# Substitutions in a minibinder for a TonB C-terminal domain

A phenylalanine sat at the end of a target loop, just ahead of a helix carrying two leucines and two acidic residues. This patch and the neighbouring strands formed the binding site on a TonB C-terminal domain-containing protein from unclassified Acidobacteriota, of which the sequence here may be one domain. All structures and effects on binding came from prediction, not laboratory experiments.

Target sequence: MQLDVSNFCCPEYIEQMVTLIQRNWQQNQGIRGSTVMKFTITRGGSIQGVMLERPSGFLALDLAAERALLITRLPELPPQFPNPTLTVNITFDYR

Starting minibinder, 89 residues: DEKIKEMEEALKKEAKKYIKIMNKPYEEKSEEEKKELESLAEFLIKKFNLSEEEIEKMAEKGSGRKPESKEEKKRNFVYWMMYRVLRNQ

Co-folded model of the target and the binder:
């Protein structure tokens, strides 16, 4: 699982985000593939605006990636982050 | 948007039977499976009066790129519709 953020202030937050999303991700689907999702994190740590950015071609993989995002609760964005929201792409690599 | 929601509702009860077909590479699908998906696309297009522009936009979302053929357009449109229906279940 790989996050696409550049010049982000706060690597510990990235590590927390990856850990929390990965905890909710059902990686074992019996299908190899890759799904890219886009989402927006609010100042309060809510995930919104979840979009299927690049489909894998397998519905099971794309649905598992989305579910992992929708059920994940994140910490608040760091106070030193200047914007009200953070929009990121995340790649879910299956097997 | 209201048209998309009506299509989702029309497919709601049927979507799960297509999961196995959709979780297989297109090249591995039987001719019967390919025909079934094409017929579904044509049914939705006709019933909901979809324009070529509407179909192309949805097909682009279902593949991440512009479709290069009519067959690809229909195929990827169906993929997008199934994703939308199943994500709500």
């Amino acid at each position: 699982m790989q996050l696409d953020v550049s010049n982000f202030c706060c690597p510990e937050y990235i590590e927390q985000m990856v850990t929390l999303i990965q905890r909710n991700w059902q990686q074992n689907q019996g299908i190899r593939g890759s799904t890219v999702m886009k989402f927006t994190i609010t100042r309060g740590g809510s995930i919104q605006g979840v979009m299927l950015e690049r489909p894998s071609g397998f519905l099971a993989l794309d649905l598992a990636a989305e579910r992992a995002l929708l059920i994940t609760r994140l910490p608040e964005l760091p106070p030193q982050f200047p914007n009200p929201t953070l929009t990121v792409n995340i790649t879910f690599d299956y097997r | 948007d209201e048209k998309i929601k009506e299509m989702e509702e029309a497919l709601k009860k049927e979507a799960k039977k297509y999961i196995k077909i959709m979780n297989k590479p297109y090249e591995e699908k039987s001719e019967e499976e390919k025909k079934e998906l094409e017929s579904l696309a044509e049914f939705l297009i006709k019933k909901f009066n979809l324009s070529e522009e509407e179909i192309e936009k949805m097909a682009e979302k279902g593949s991440g790129r512009k479709p290069e053929s009519k067959e690809e357009k229909k195929r990827n449109f169906v993929y997008w519709m199934m994703y939308r229906v199943l994500r709500n279940q």

The phenylalanine was target F58, and the helix carried L59, A60, D62, L63 and E66. The binder faced them with its fifth helix and a loop containing M22, N23 and P25. Every substitution below was made in the binder and compared with the best design so far, initially the starting sequence.

## Step 1: K61L and L86T

Model output for K61L with L86T showed greatly impaired binding. Binder K61, in helix 4, had only grazed target P55, while L86, in helix 5, had rested against target L63. Threonine is shorter and more polar than leucine, so it may have covered that hydrophobic neighbour poorly. The variant could not be placed reliably on the target, and this step did not separate the two substitutions.

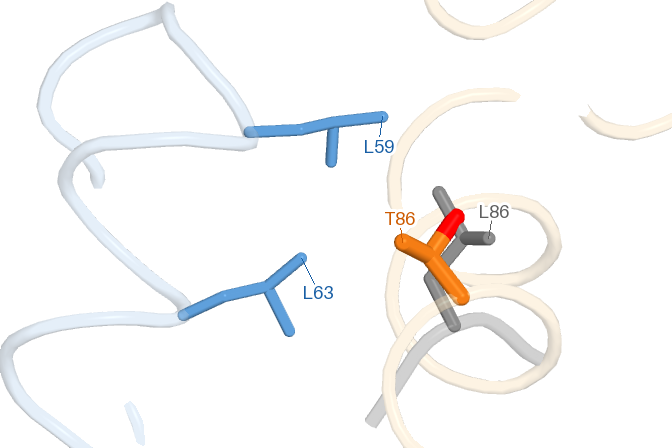
L86T near target L59 and L63, with the old side chain gray, the new one orange and target residues blue, as in all close-ups. Here and below, any dashes link polar atoms that lie close in one sampled model; the text counts only contacts that most of the models share.

## Step 2: R87L

Predicted binding strength for R87L was far lower than for the best design so far. Binder R87, in helix 5, had lain against target E66 and formed a salt bridge with it. Leucine has neither the charge nor the reach of arginine, which probably left the glutamate without its partner. No dependable binding arrangement emerged.

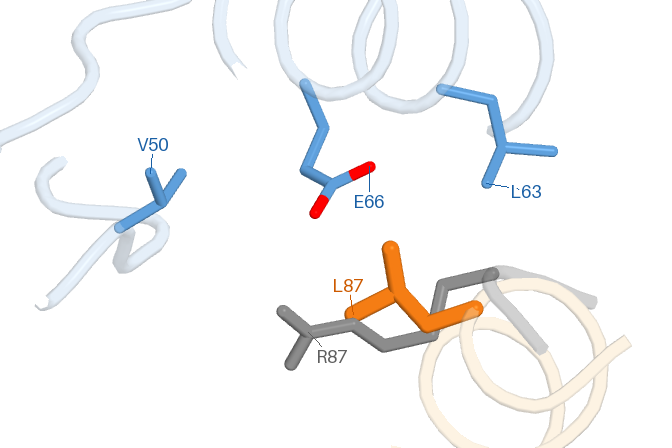
R87L with target V50, L63 and E66.

## Step 3: Y79V

Following Y79V, the binder was expected to hold the target much less tightly. Binder Y79, in helix 5, had nestled against target G57, F58 and L59, hydrogen bonding to the backbone of the last two and to D62. Valine offers neither a broad ring nor a hydroxyl, so it presumably could do neither job. Its contacts remained uncertain.

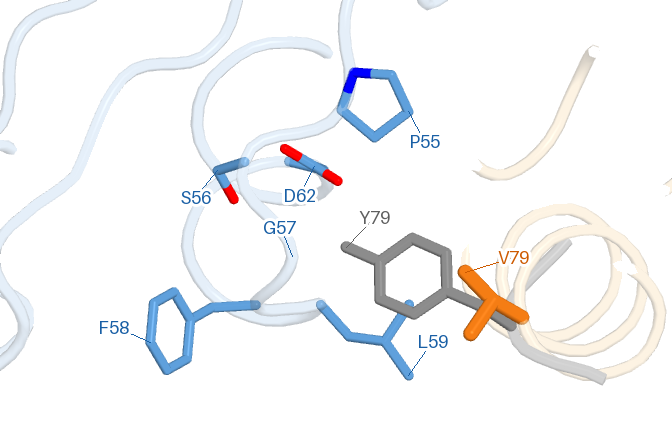
Y79V, with the variant laid onto the earlier design's pose, near target G57, F58, L59 and D62.

## Step 4: Y79T and Y83H

With Y79T and Y83H in place, the modelled binder held the target far more loosely. Binder Y83, one helical turn beyond Y79, had touched target L52, D62 and L63 and hydrogen bonded to E66. Both replacements can form hydrogen bonds, but their polar atoms sit closer to the backbone than a tyrosine hydroxyl does. Either may have fallen short, though the model gave no trustworthy complex to inspect.

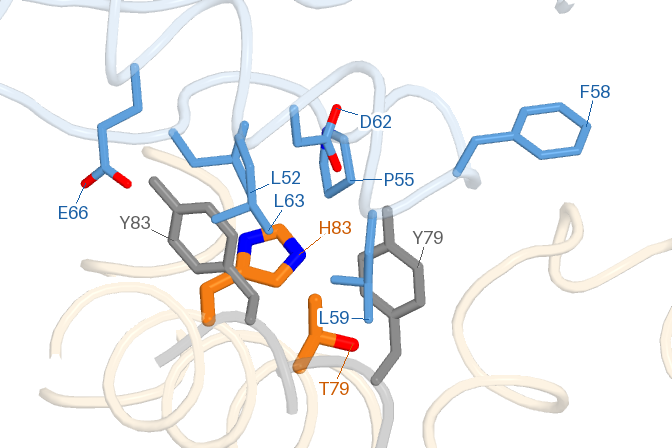
Y79T and Y83H with target L52, F58, L59, D62, L63 and E66.

## Step 5: N23Y and L86F

N23Y with L86F was predicted to be strongly affinity-reducing. Binder N23, in a loop, had touched target A60 and hydrogen bonded to the backbone of L59 and A60. Tyrosine lacks the compact amide suited to such bonds, and phenylalanine may have been too bulky where binder L86 had met target L63. With the docking unresolved, either could have been responsible.

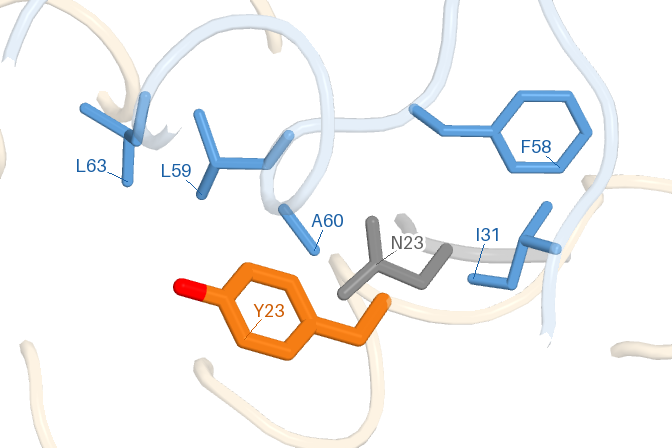
N23Y near target F58, L59, A60 and L63.

## Step 6: M22A and K24R

The model suggested that M22A with K24R left affinity lower than before. In the same binder loop, M22 had leaned on target L59, and K24 had scarcely reached target F58. Arginine preserved the charge, whereas alanine removed most of a side chain. Lost coverage of L59 was a plausible cause, but it was not tested alone, and the variant's placement was uncertain.

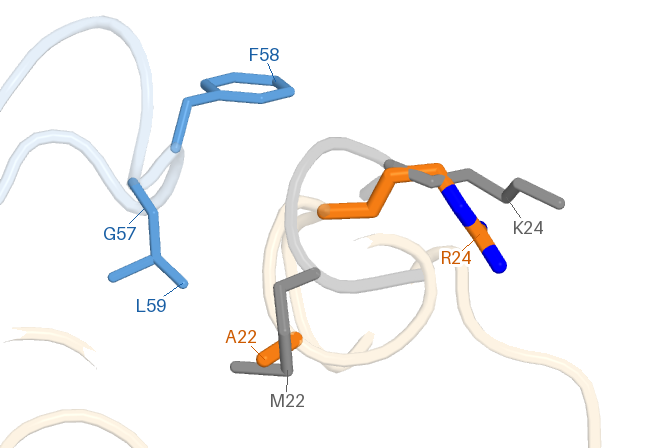
M22A and K24R beside target G57, F58 and L59.

## Step 7: L86T

For L86T alone, the model reported impaired binding, again without a reliable complex. This isolated one half of step 1: replacing the leucine that met target L63 was costly in itself, probably because threonine offers less hydrophobic surface. The larger drop in step 1 suggested that K61L had added a penalty, which the faint contact of binder K61 did not explain.

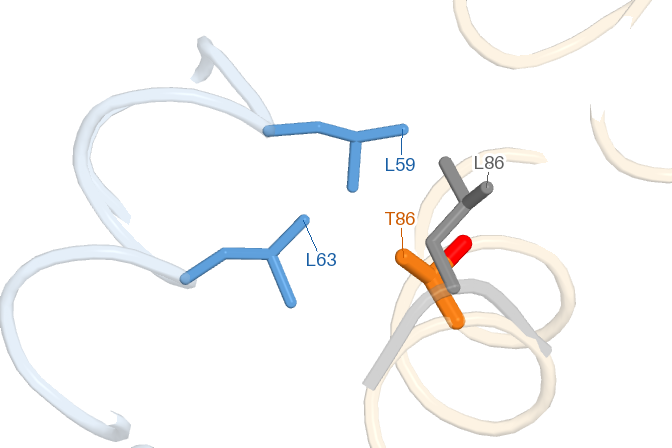
L86T beside target L59 and L63.

## Step 8: Y79L and Y83M

Computed binding strength for Y79L with Y83M fell far below that of the best design so far. Both replacements were sizeable and hydrophobic, reasonable partners for the target's leucines. However, they gave up the rings and the hydroxyls that could bond to target D62, E66 and the backbone. No convincing complex formed, suggesting that hydrophobic bulk was insufficient at one or both positions.

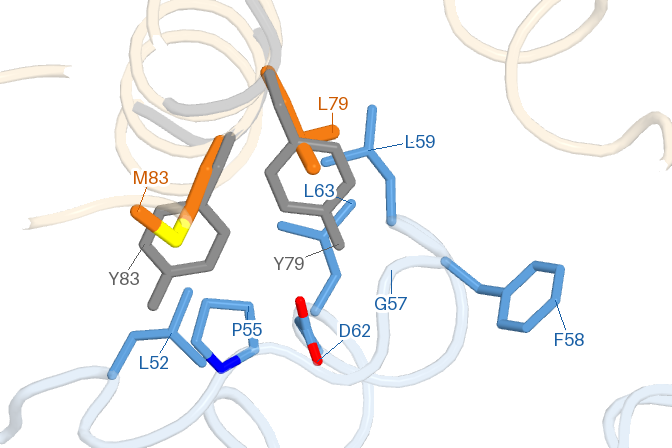
Y79L and Y83M, with the variant laid onto the earlier design's pose, near target L52, F58, L59, D62 and L63.

## Step 9: Y79R

After Y79R, the binder was predicted to bind much less tightly. Arginine could in principle pair with target D62, as the tyrosine had through a hydrogen bond, but no such pairing was established. A flexible, charged side chain was probably a poor replacement for a rigid ring against target G57, F58 and L59.

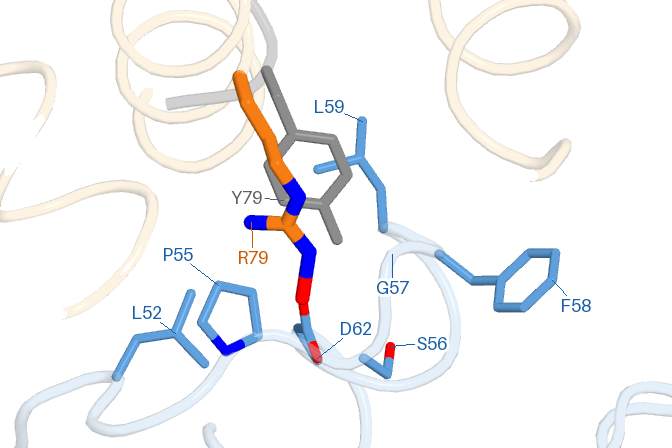
Y79R among target G57, F58, L59 and D62.

## Step 10: Y79M

Carrying Y79M, the binder gripped the target far more loosely in the prediction. Methionine can mould itself to a nonpolar surface, but it cannot donate a side-chain hydrogen bond to target D62. The model found no dependable fit, consistent with a need for more than a greasy contact with target F58 and L59.

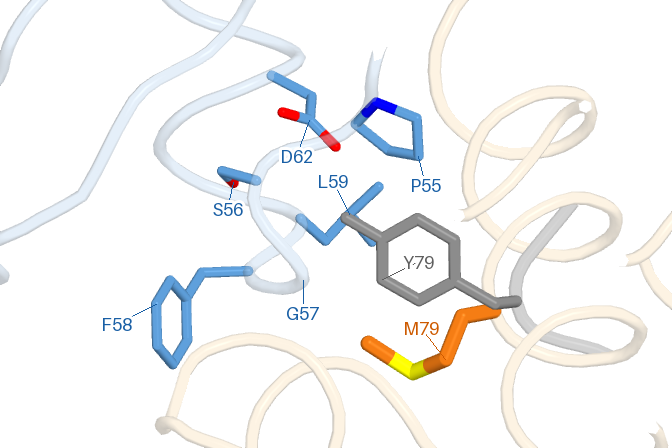
Y79M among target G57, F58, L59 and D62.

## Step 11: Y79H and Y83I

Y79H with Y83I was computed to be sharply affinity-reducing. Histidine kept a smaller ring at binder position 79. Isoleucine at position 83 remained hydrophobic enough for target L52 and L63, but could not reproduce the hydrogen bond to E66. The new contacts were too uncertain to divide the loss between them.

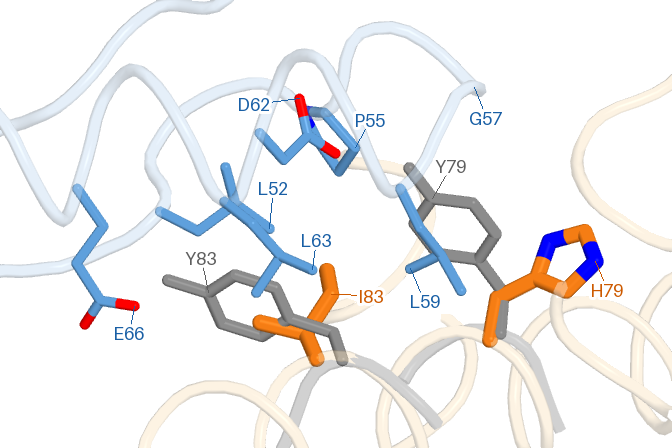
Y79H and Y83I, with the variant laid onto the earlier design's pose, near target L52, L59, D62, L63 and E66.

## Step 12: Y79H

The model suggested that Y79H alone lowered affinity, though less severely than the other substitutions at this position. A flat, polar ring may partly imitate tyrosine while lacking the length to bridge target D62 and the backbone, although no reliable complex confirmed this. The comparison with step 11 implied that Y83I had carried a cost of its own.

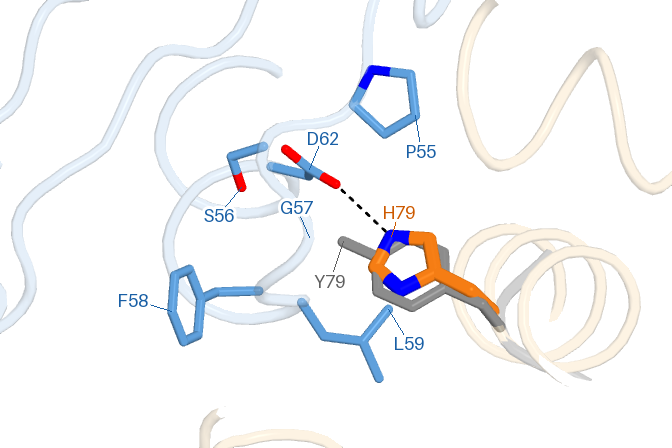
Y79H among target G57, F58, L59 and D62.

## Step 13: Y79N

Model output for Y79N indicated severely impaired binding, with no settled position on the target. Asparagine can both donate and accept hydrogen bonds, like the hydroxyl it replaced. It is much shorter, however, and probably could neither reach the same partners nor cover target F58 and L59.

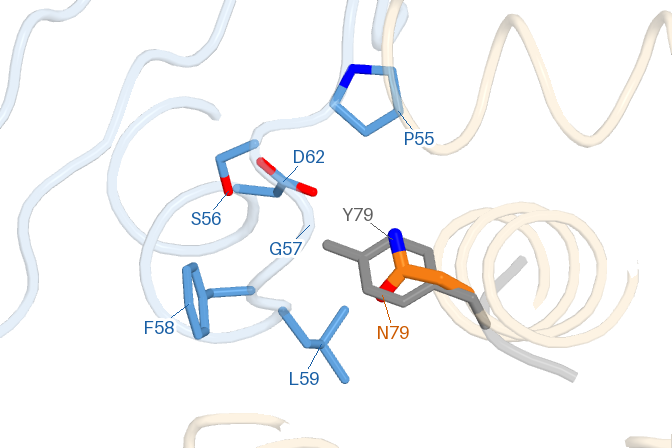
Y79N among target G57, F58, L59 and D62.

## Step 14: Y79D

Predicted binding strength for Y79D was far below that of the best design so far. Aspartate removed the ring and introduced a negative charge where tyrosine had bonded to target D62. Repulsion may have compounded the lost packing, though the variant could not be docked reliably. None of the substitutions up to this point was kept.

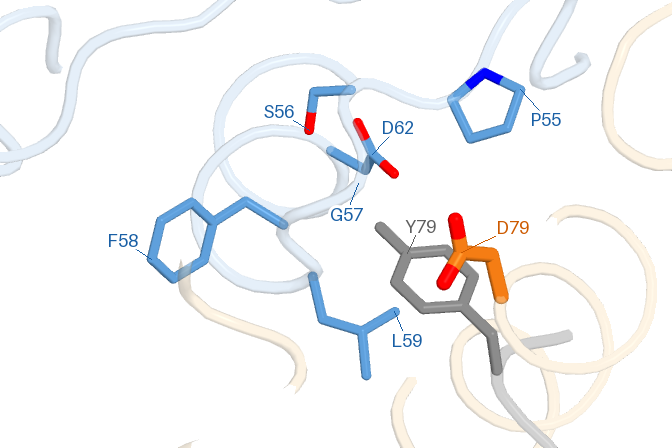
Y79D among target G57, F58, L59 and D62.

## Step 15: E14G and S63A

Following E14G and S63A, the binder was expected to bind more tightly, and it became the best design so far. Both were binder loop positions. Residue 14 had no steady target contact before or after, and residue 63 merely brushed target P55 as either serine or alanine. The contacts did not explain the gain, and neither substitution could be credited alone.

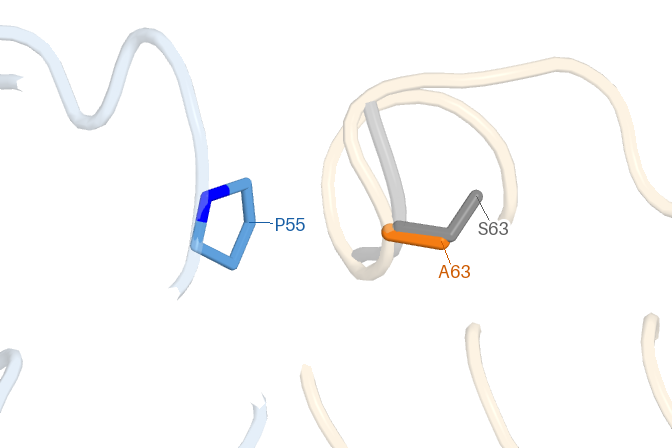
S63A beside target P55.

## Step 16: M82Y and R87K

With M82Y and R87K added, the modelled binder held the target far more loosely, and the pair was dropped. Binder M82, in helix 5, had only skimmed target L59, and a rigid tyrosine may have crowded that spot. Lysine kept the positive charge but lacked the forked tip with which arginine can engage target E66. Without a credible complex, neither explanation could be singled out.

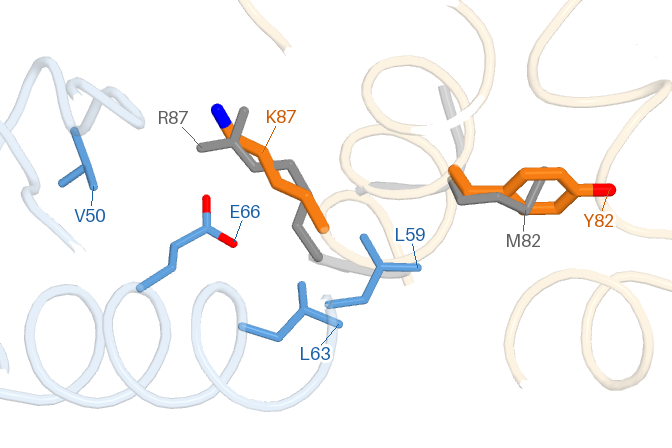
M82Y and R87K with target V50, L59, L63 and E66.

## Step 17: M22Q

M22Q was predicted to be affinity-enhancing and was carried forward with E14G and S63A. Glutamine, similar in length to methionine, still lay against target L59, and its backbone now hydrogen bonded to the backbone of that leucine. Binder M82 also came to rest against L59. Since the new bond did not involve the glutamine amide, the benefit probably came from a better-seated loop.

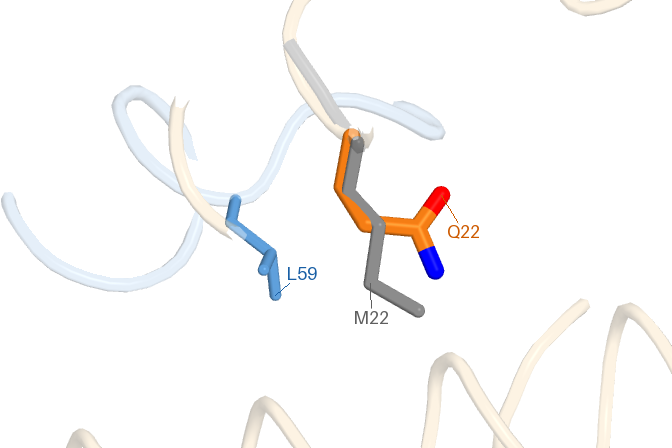
M22Q beside target L59.

## Step 18: G64W

The model suggested that G64W left affinity much higher than before, and it was kept. Binder G64, in a loop, had made only glancing contact with target E53 and P55. Tryptophan spread across target P55, S56 and G57, and its backbone hydrogen bonded to target R54. A broad ring suits the flat surfaces of proline and glycine, so it likely filled unused space. Elsewhere, binder I19 gained contact with target L63.

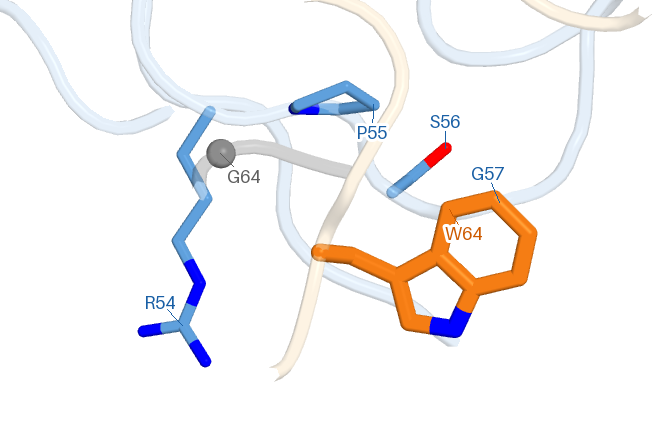
G64W, with the old binder laid onto the new pose, beside target R54, P55, S56 and G57.

## The final design and what the target favored

The best design overall carried E14G, M22Q, S63A and G64W. It was predicted to bind far better than the start, through a confidently modelled interface.

Final sequence: DEKIKEMEEALKKGAKKYIKIQNKPYEEKSEEEKKELESLAEFLIKKFNLSEEEIEKMAEKGAWRKPESKEEKKRNFVYWMMYRVLRNQ

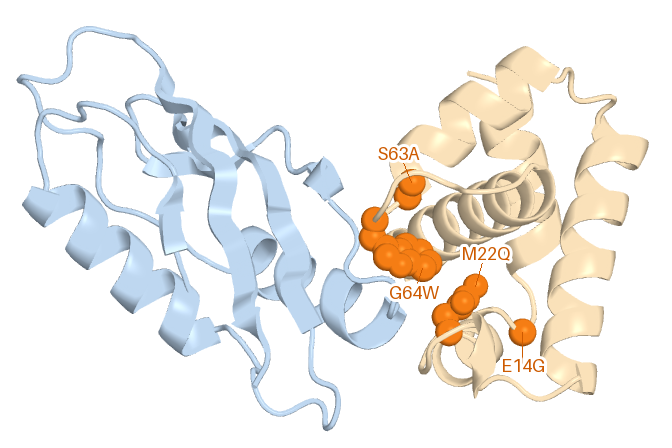
The final complex, with the target pale blue, the binder pale orange and side chains that differ from the start as orange spheres.

The predictions favored keeping the binding face of helix 5. Binder position 79 wanted tyrosine, apparently for its ring against target G57, F58 and L59 and its hydrogen bonds to the backbone and D62. Y83 similarly joined packing with a bond to target E66, although it was never changed alone. Leucine suited binder position 86, opposite target L63. Arginine suited position 87, pairing with target E66 and, in the final model, bonding to the backbone of V50.

Around this core, the predictions favored tryptophan at binder position 64 over target P55 to G57, and glutamine at position 22 against target L59. Binder I19, P25, W80 and M82 supplied further nonpolar contacts. The substitutions to avoid were those that removed either tyrosine, the salt bridge or the leucine at position 86. Predicted gains came from the binder's loops, with the helix left intact.